# A nanobody against the strand and helix surface of PqqD

How does a binder cover greasy side chains while also satisfying the polar groups between them? That is the problem posed by coenzyme PQQ synthesis protein D (PqqD) from Pseudonocardiaceae. At this site, strands beside a helix present aliphatic and aromatic residues, scattered charges and backbone groups available for hydrogen bonding.

Target sequence: MRVRASDISARTIGDETIVLSLSTSKYFTITGVGTRLFELLAEDRSLDDLVGAITSEYEIDADTARRDIEAFLGRLRDAELLH

Starting nanobody: EVQLVESGGGLVQPGGSLRLSCAASGRTFNIIIMAWYRQAPGKGRELVAGIIGYDTTGYADSVKGRFTISRDNAKNTLYLQMNSLRPEDTAVYYCVAVRRTNNRGFVFTELGFEYWGQGTLVTVSS

The predicted pose of the binder on its target:
Amino acid sequence: MRVRASDISARTIGDETIVLSLSTSKYFTITGVGTRLFELLAEDRSLDDLVGAITSEYEIDADTARRDIEAFLGRLRDAELLH
Amino acid sequence: EVQLVESGGGLVQPGGSLRLSCAASGRTFNIIIMAWYRQAPGKGRELVAGIIGYDTTGYADSVKGRFTISRDNAKNTLYLQMNSLRPEDTAVYYCVAVRRTNNRGFVFTELGFEYWGQGTLVTVSS
């Protein structure tokens, strides 16, 4: 899984990542742990890779991290931002 | 309130060029995204080009290499340089903007553009 490189433009400003989707003509904001997940997804990652990175960097148990990451990935898929 | 006024549209032959301008006035502090949409007759609006801040640009595939978006901070003005124009570029072009808001309650938020100009017509015809 990775963030789609084509037809998007993104920039992190302060504690937000702003994403412009040229293919869907929409824009999004990403904050909190989602900013880190979006950064990690610049390269191909498995769900286990993401859970491992987040649990090593944040005080969160693996089951909670997995659930939250799966929800975040679902939102990225719905917005057509994910390979 | 933010007001956006487009100019620079007109009639041009295929292969020609136009430069669109969009003057922003009013409460222009913290405008974080400016962009150009277009709408051809009988079609939906499509995002043509956008700029995040002053330097992070994006372009629809249909205009890459032909169109250049830029933003002048001192003048509060957005530009679209359109080169190598084609008949399919015929549309009303709209300037759009959004002001940065403190939307810290959401990890992921889809938002619409807050401010829209009245549009400027570009016609590419032989």
């Amino acid at each position: 899984m990775r963030v789609r490189a084509s037809d998007i433009s993104a920039r992190t400003i302060g504690d937000e990542t702003i994403v412009l989707s040229l293919s869907t003509s929409k824009y999004f904001t990403i904050t909190g742990v989602g900013t880190r997940l979006f950064e990690l997804l610049a390269e191909d990652r498995s769900l286990d890779d993401l859970v491992g990175a987040i649990t090593s960097e944040y005080e969160i148990d693996a089951d909670t991290a997995r659930r939250d990451i799966e929800a975040f990935l679902g939102r990225l898929r719905d917005a057509e931002l994910l390979h | 309130e933010v007001q956006l006024v487009e100019s620079g549209g007109g009639l041009v032959q295929p292969g020609g060029s136009l430069r669109l301008s969009c003057a922003a006035s009013g409460r222009t502090f913290n405008i974080i995204i400016m962009a150009w949409y277009r709408q051809a007759p009988g079609k939906g609006r499509e995002l043509v080009a956008g700029i995040i801040g002053y330097d992070t640009t994006g372009y629809a595939d249909s205009v890459k290499g032909r169109f250049t978006i830029s933003r002048d901070n001192a003048k509060n003005t957005l530009y679209l340089q359109m080169n190598s124009l084609r008949p399919e570029d015929t549309a009303v072009y709209y300037c759009v903007a959004v002001r940065r808001t403190n939307n810290r309650g959401f990890v992921f938020t889809e938002l619409g553009f807050e401010y829209w100009g009245q549009g400027t017509l570009v016609t590419v015809s032989s």

All structures here are computed, and each outcome reflects a prediction about the interface rather than a measured affinity. Each variant makes one replacement in the baseline, the best design so far, and is compared with it. Numbering runs sequentially along each chain and follows no antibody scheme.

## CDR3 beside the target's Lys26

What does E110Q do, given that the binder's Glu110 lies against the target's Lys26 and Phe28 and forms a salt bridge with the lysine?

Result: Predicted binding is essentially unchanged, and the baseline stays. Gln110 keeps only the Phe28 contact, and the binder's Leu111 loses its backbone hydrogen bond to the target's Tyr27. The charge pair seems to contribute little.

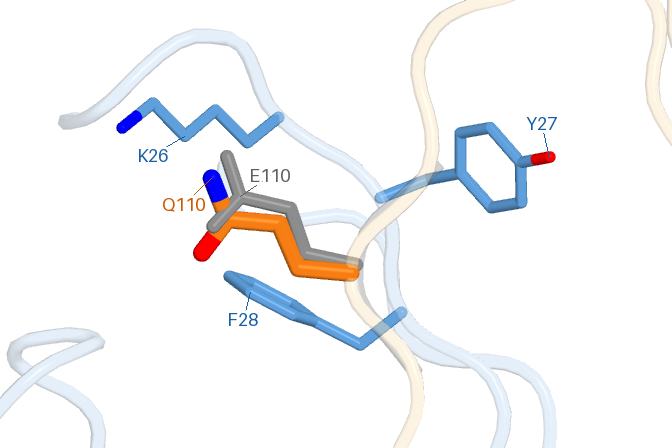
E110Q is shown with the old side chain in gray, the new one in orange and the target's Lys26, Tyr27 and Phe28 in blue. Only one of the repeated predictions is pictured each time, with dashes for its possible hydrogen bonds; the text follows the consensus of the predictions, so the two can differ.

## CDR2 facing the target's Ser9 and Leu22

The binder's Gly58 only grazes the target's Ser9 and Leu22. What happens when G58R puts a long, charged side chain there?

Result: The variant comes out behind in the prediction. It has no reliably modelled arrangement on the target, so crowding by arginine is only a possible explanation.

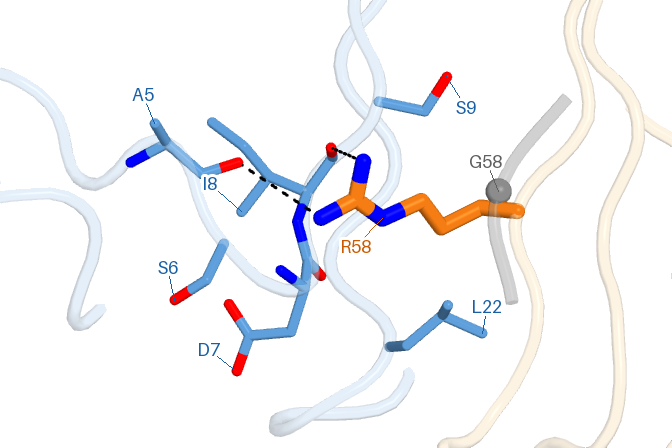
G58R is shown with the target's Ala5 through Ser9 and Leu22.

How does G58S fare, with a small polar group beside the same two target residues?

Result: Predicted binding is reduced, again without a trustworthy placement of the binder. Serine is neutral, so arginine's charge is unlikely to be the whole difficulty.

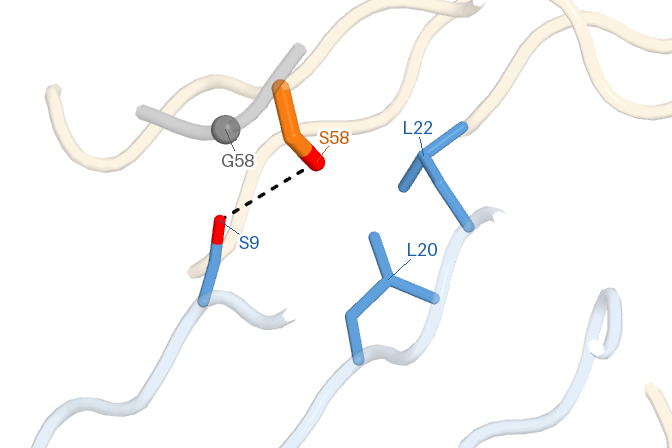
G58S appears beside the target's Ser9, Leu20 and Leu22.

What about G58A, which adds just a methyl group near the target's Ser9 and Leu22?

Result: The modelled interface deteriorates, and no dependable structure emerges. Gly58 stays. The position may have little room, or may need a backbone shape that glycine adopts most easily.

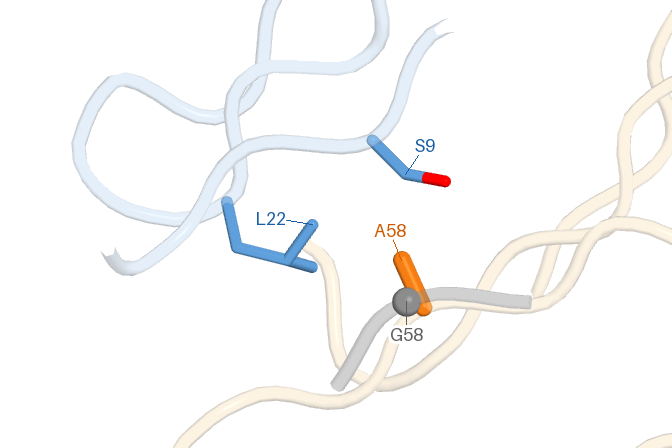
G58A is drawn with the target's Ser9 and Leu22.

## CDR3 near the target's Thr31

The binder's Phe106 makes a backbone hydrogen bond to the target's Thr31. What follows when F106Q trades its ring for an amide?

Result: Predicted binding is improved, and this variant becomes the baseline. Gln106 keeps the bond, while the binder's Ile52 gains a backbone hydrogen bond to the target's Arg11. The ring had no steady packing partner on the target, so a polar side chain may suit the position better.

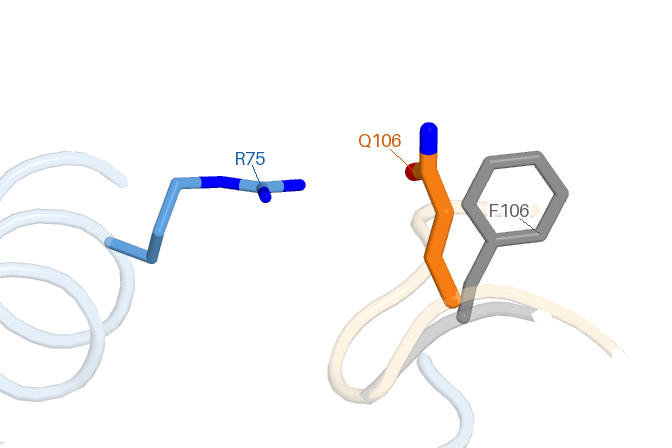
F106Q is shown near the target's Arg75.

## CDR1 and CDR2 across the strands

What is the effect of I33W, where the binder's Ile33 rests against the target's Ile18, Leu20 and Tyr27?

Result: This variant is predicted to bind far more weakly and cannot be placed with confidence. Tryptophan is also hydrophobic, so the likely trouble is fitting its broad ring into a space that suits isoleucine.

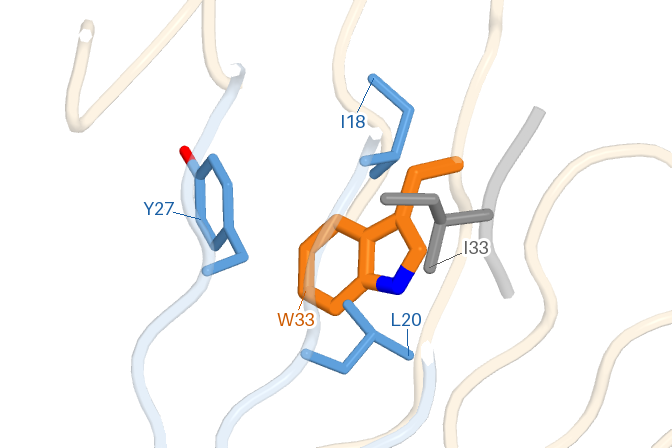
I33W appears with the target's Ile18, Leu20 and Tyr27.

With Gln106 in the binder, how does G58A behave at the glycine that brushes the target's Ser9 and Leu22?

Result: It comes out behind in the prediction again. This time Ala58 is modelled against Leu22, which suggests that the added contact does not repay the cost of accommodating a side chain.

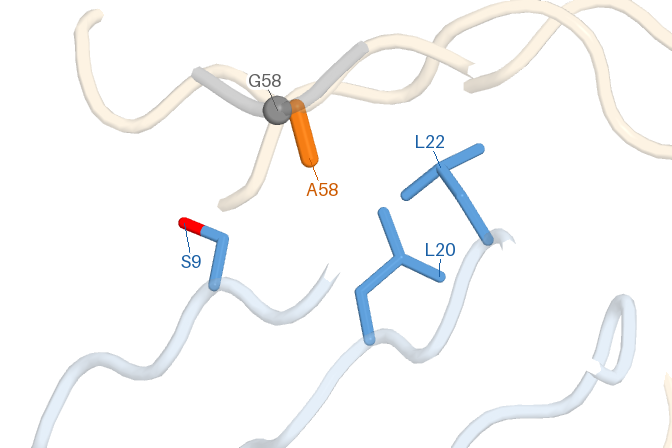
G58A is shown among the target's Ser9, Leu20 and Leu22.

The binder's Thr57 has a backbone hydrogen bond to the target's Ser9. What does adding a negative charge through T57E do?

Result: The modelled interface holds level, and threonine stays. Glu57 makes the same bond, as expected of a contact that uses the main chain.

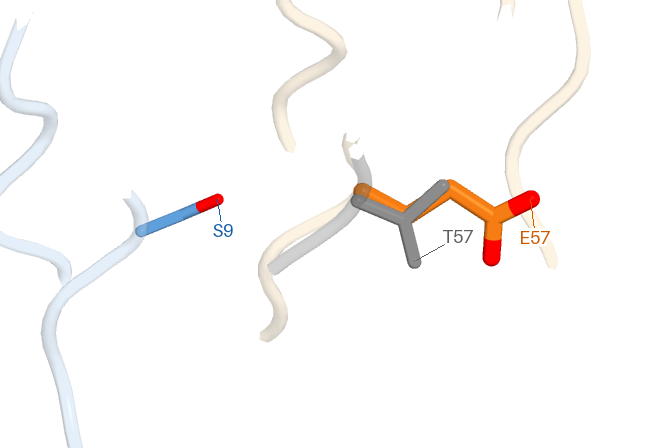
T57E is drawn next to the target's Ser9.

How does I32L affect a binder position that has no consistent target contact in this baseline?

Result: Predicted binding is about the same, so the replacement is not kept. Leu32 reaches the target's Ile18, but this extra hydrophobic contact apparently counts for little.

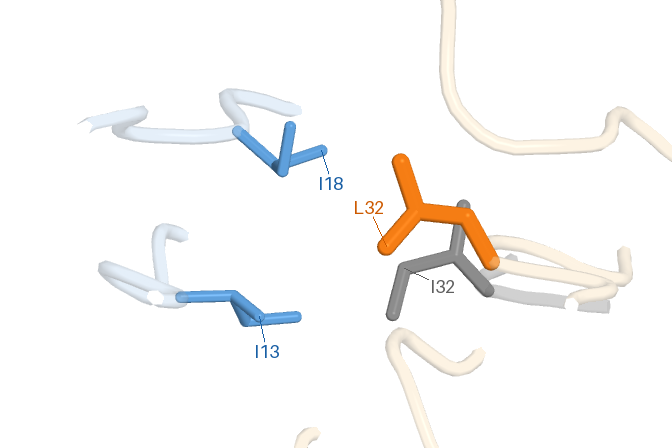
I32L appears with the target's Ile13 and Ile18.

## CDR3 over the target's Tyr27

The binder's Phe113 lies against the target's Tyr27. What happens when F113N substitutes a short, polar side chain?

Result: The modelled interface improves greatly, giving a new baseline. Asn113 makes no lasting target contact, but the binder's Tyr37 now hydrogen-bonds to Tyr27, and its Ile52 and Leu111 settle against the target's Ser9 and Phe28, respectively. Hydrogen bonds from the binder's Leu47, Ile52 and Arg100 to the target's Ser25, Arg11 and Ile13, respectively, disappear. Removing the ring may let the nanobody seat itself better around Tyr27.

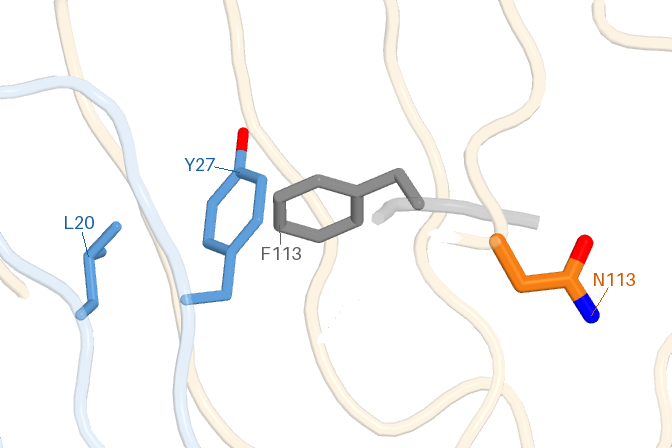
F113N is shown with the target's Leu20 and Tyr27.

## Around the CDR2 and CDR3 loops

What comes of D55G, which removes the binder's salt bridge from Asp55 to the target's Arg11?

Result: The variant ties with the baseline in the prediction and is set aside. Gly55 hardly reaches Arg11, while the binder's Asn103 gains a hydrogen bond to the target's Glu16. Either that bond compensates or the bridge is worth little.

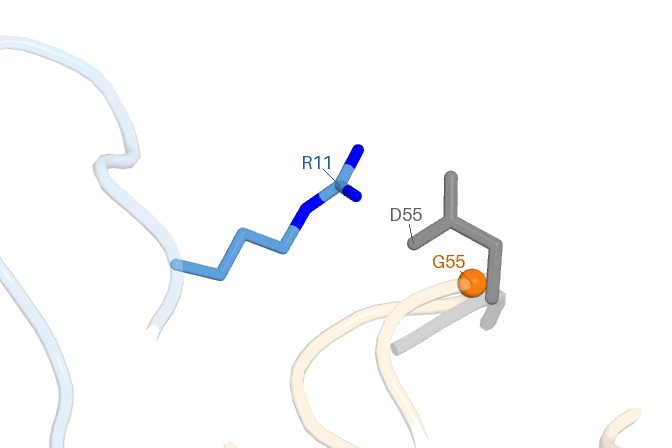
D55G is drawn beside the target's Arg11.

The binder's Gln106 holds the target's Thr31 through a backbone hydrogen bond. How does Q106K, with its positive charge, compare?

Result: Predicted binding is unchanged, and glutamine stays. Lys106 preserves the bond, consistent with a position that accepts different flexible, polar side chains.

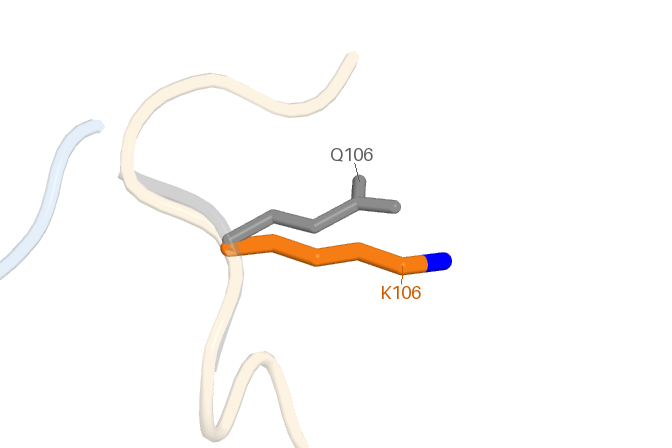
Q106K is shown with no target residue close enough to draw.

What does G58W do where the binder's glycine skims the target's Ser9 and Leu22?

Result: Predicted binding is sharply reduced. Trp58 presses against the target's Ser9, Leu20 and Leu22, but the binder's Thr57 loses its backbone bond to Ser9 and its Ile52 leaves Leu20. The binder's Leu47 also shifts from the target's Ser25 to Leu20. The ring appears to win its contacts by displacing its neighbours.

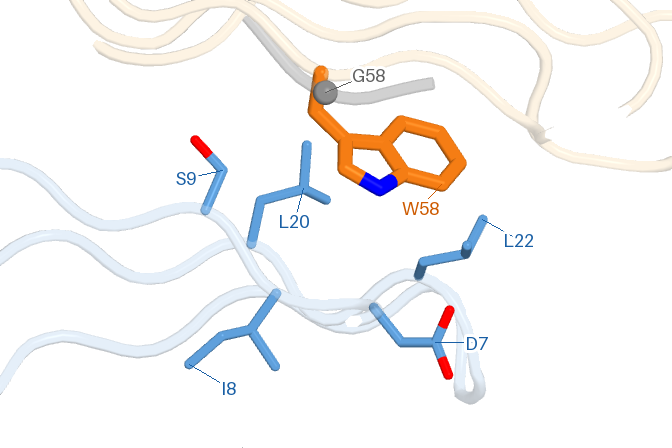
G58W appears with the target's Asp7, Ile8, Ser9, Leu20 and Leu22.

The binder's Gly112 has no regular partner on the target. What is the effect of the branched side chain introduced by G112T?

Result: The variant is predicted to bind more tightly and becomes the baseline. Thr112 has no regular partner either, so contacts do not explain the gain. Threonine might restrict the loop to a useful shape.

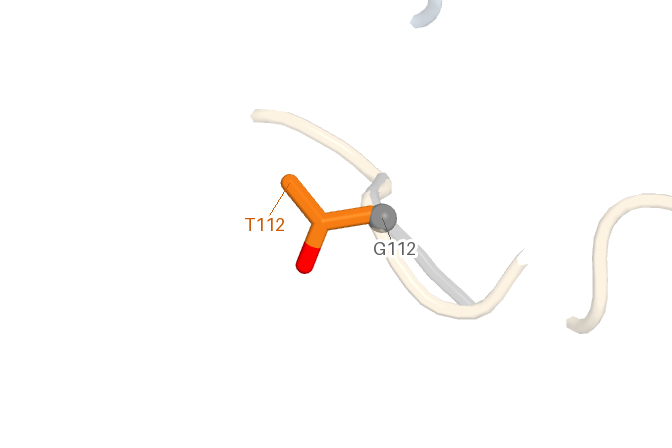
G112T is shown without target residues, as none lies near enough.

How does Y59I fare, where the binder's Tyr59 makes only glancing contact with the target's Leu22?

Result: The modelled interface is about as good as before, and tyrosine remains. Ile59 is similarly peripheral, suggesting that neither side chain contributes much.

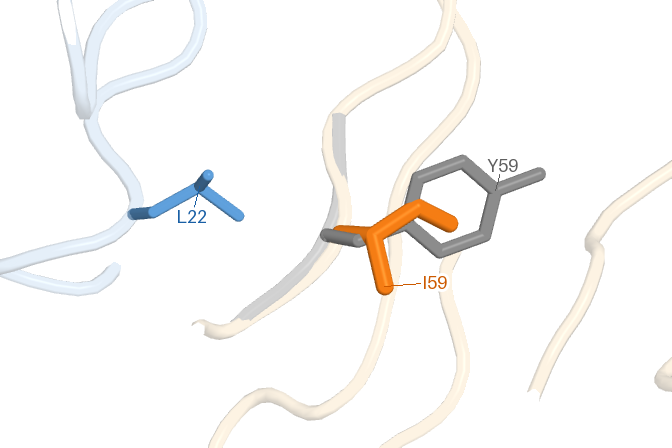
Y59I is drawn near the target's Leu22.

The binder's Thr109 pairs backbone to backbone with the target's Thr29. What does T109R change?

Result: Predicted binding stays level, and the baseline stands. Arg109 keeps the hydrogen bond, so the main chain probably matters more here than the side chain.

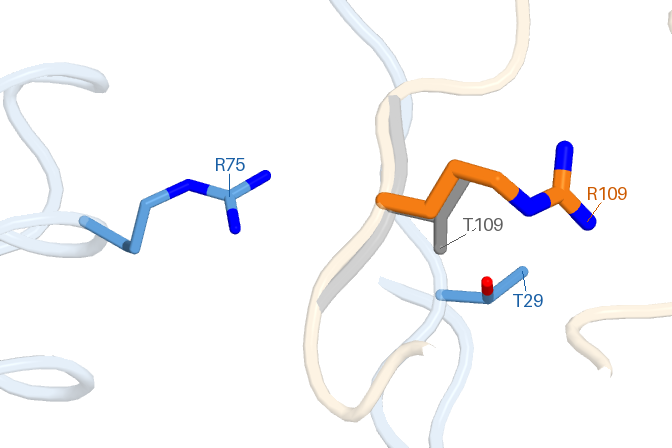
T109R appears with the target's Thr29 and Arg75.

What happens when D55M puts a nonpolar side chain in place of the binder's aspartate, which pairs with the target's Arg11?

Result: Neither design comes out clearly ahead in the prediction, so Asp55 stays. Met55 scarcely meets Arg11. Together with the glycine variant, this suggests a dispensable salt bridge, perhaps because water competes for both charges.

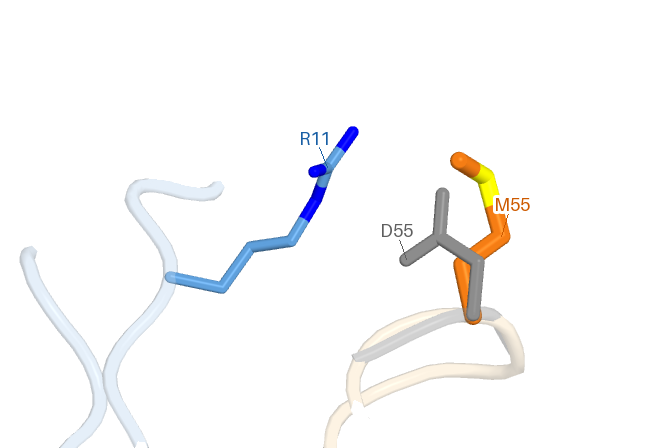
D55M is shown next to the target's Arg11.

## CDR3 along the target's Tyr27 strand

The binder's Val96 lies just within reach of the target's Tyr27. How does the longer, charged side chain of V96R behave?

Result: The modelled interface deteriorates severely. Arg96 contacts Tyr27 while the binder's Glu114 loses touch with that ring, and the binder's Tyr37 gains a hydrogen bond to the backbone of the target's Ser25. Bulk and charge in a confined space probably outweigh the additions.

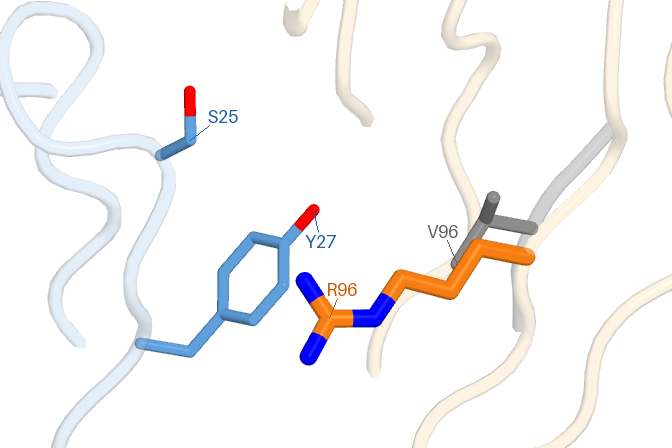
V96R is drawn with the target's Ser25 and Tyr27.

What does L111D do, given that the binder's Leu111 covers the target's Tyr27, Phe28 and Thr29 and shares a backbone hydrogen bond with Tyr27?

Result: It comes out far behind in the prediction. Asp111 keeps none of those contacts. The binder's Ile32, Tyr37 and Phe108 also lose their respective interactions with the target's Ile13, Tyr27 and Ala79. The binder's Tyr37 and Leu47 gain hydrogen bonds to the target's Ser25, but its Asp61 approaches the target's like-charged Asp7. A carboxylate is costly to bury, and it likely unseats this stretch of CDR3.

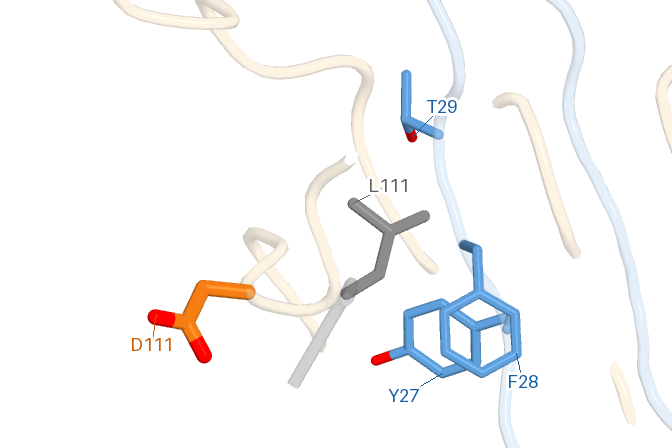
L111D appears with the target's Tyr27, Phe28 and Thr29.

## The whole interface

The best design overall carries F106Q, G112T and F113N. It comes out far ahead of the start in the prediction, with a confidently modelled interface.

Final nanobody: EVQLVESGGGLVQPGGSLRLSCAASGRTFNIIIMAWYRQAPGKGRELVAGIIGYDTTGYADSVKGRFTISRDNAKNTLYLQMNSLRPEDTAVYYCVAVRRTNNRGQVFTELTNEYWGQGTLVTVSS

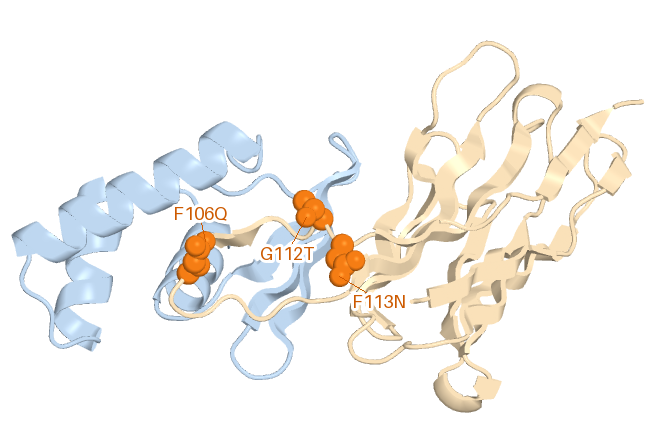
The final complex shows the target in pale blue and the binder in pale orange, with side chains that differ from the start as orange spheres.

What does this target want from a binder? The predictions favor a CDR3 that runs along the target's strand, with the backbones of binder residues 107, 109 and 111 bonded to the target's Thr31, Thr29 and Tyr27. Hydrophobic leucine suits position 111, while 109 accepts threonine or arginine. The binder's Phe108 nestles between strand and helix, among target residues including Phe28, Ile30, Phe72 and Leu76. It looks central, although no variant tests it.

Elsewhere on the binder, the predictions favor compact aliphatic side chains at 33 and 96, glycine at 58, a polar residue at 106, threonine at 112 and a small polar residue such as asparagine at 113. The binder's Tyr37, Leu47 and Ile52 supply further modelled contacts, whereas the salt bridges from 55 and 110 each appear optional.

The predictions argue against any side chain at 58, a bulky ring at 33, arginine at 96 and an acid at 111. On this surface, a replacement that adds contacts can still lower predicted binding, especially when it disturbs the backbone pairing and hydrophobic fit around it.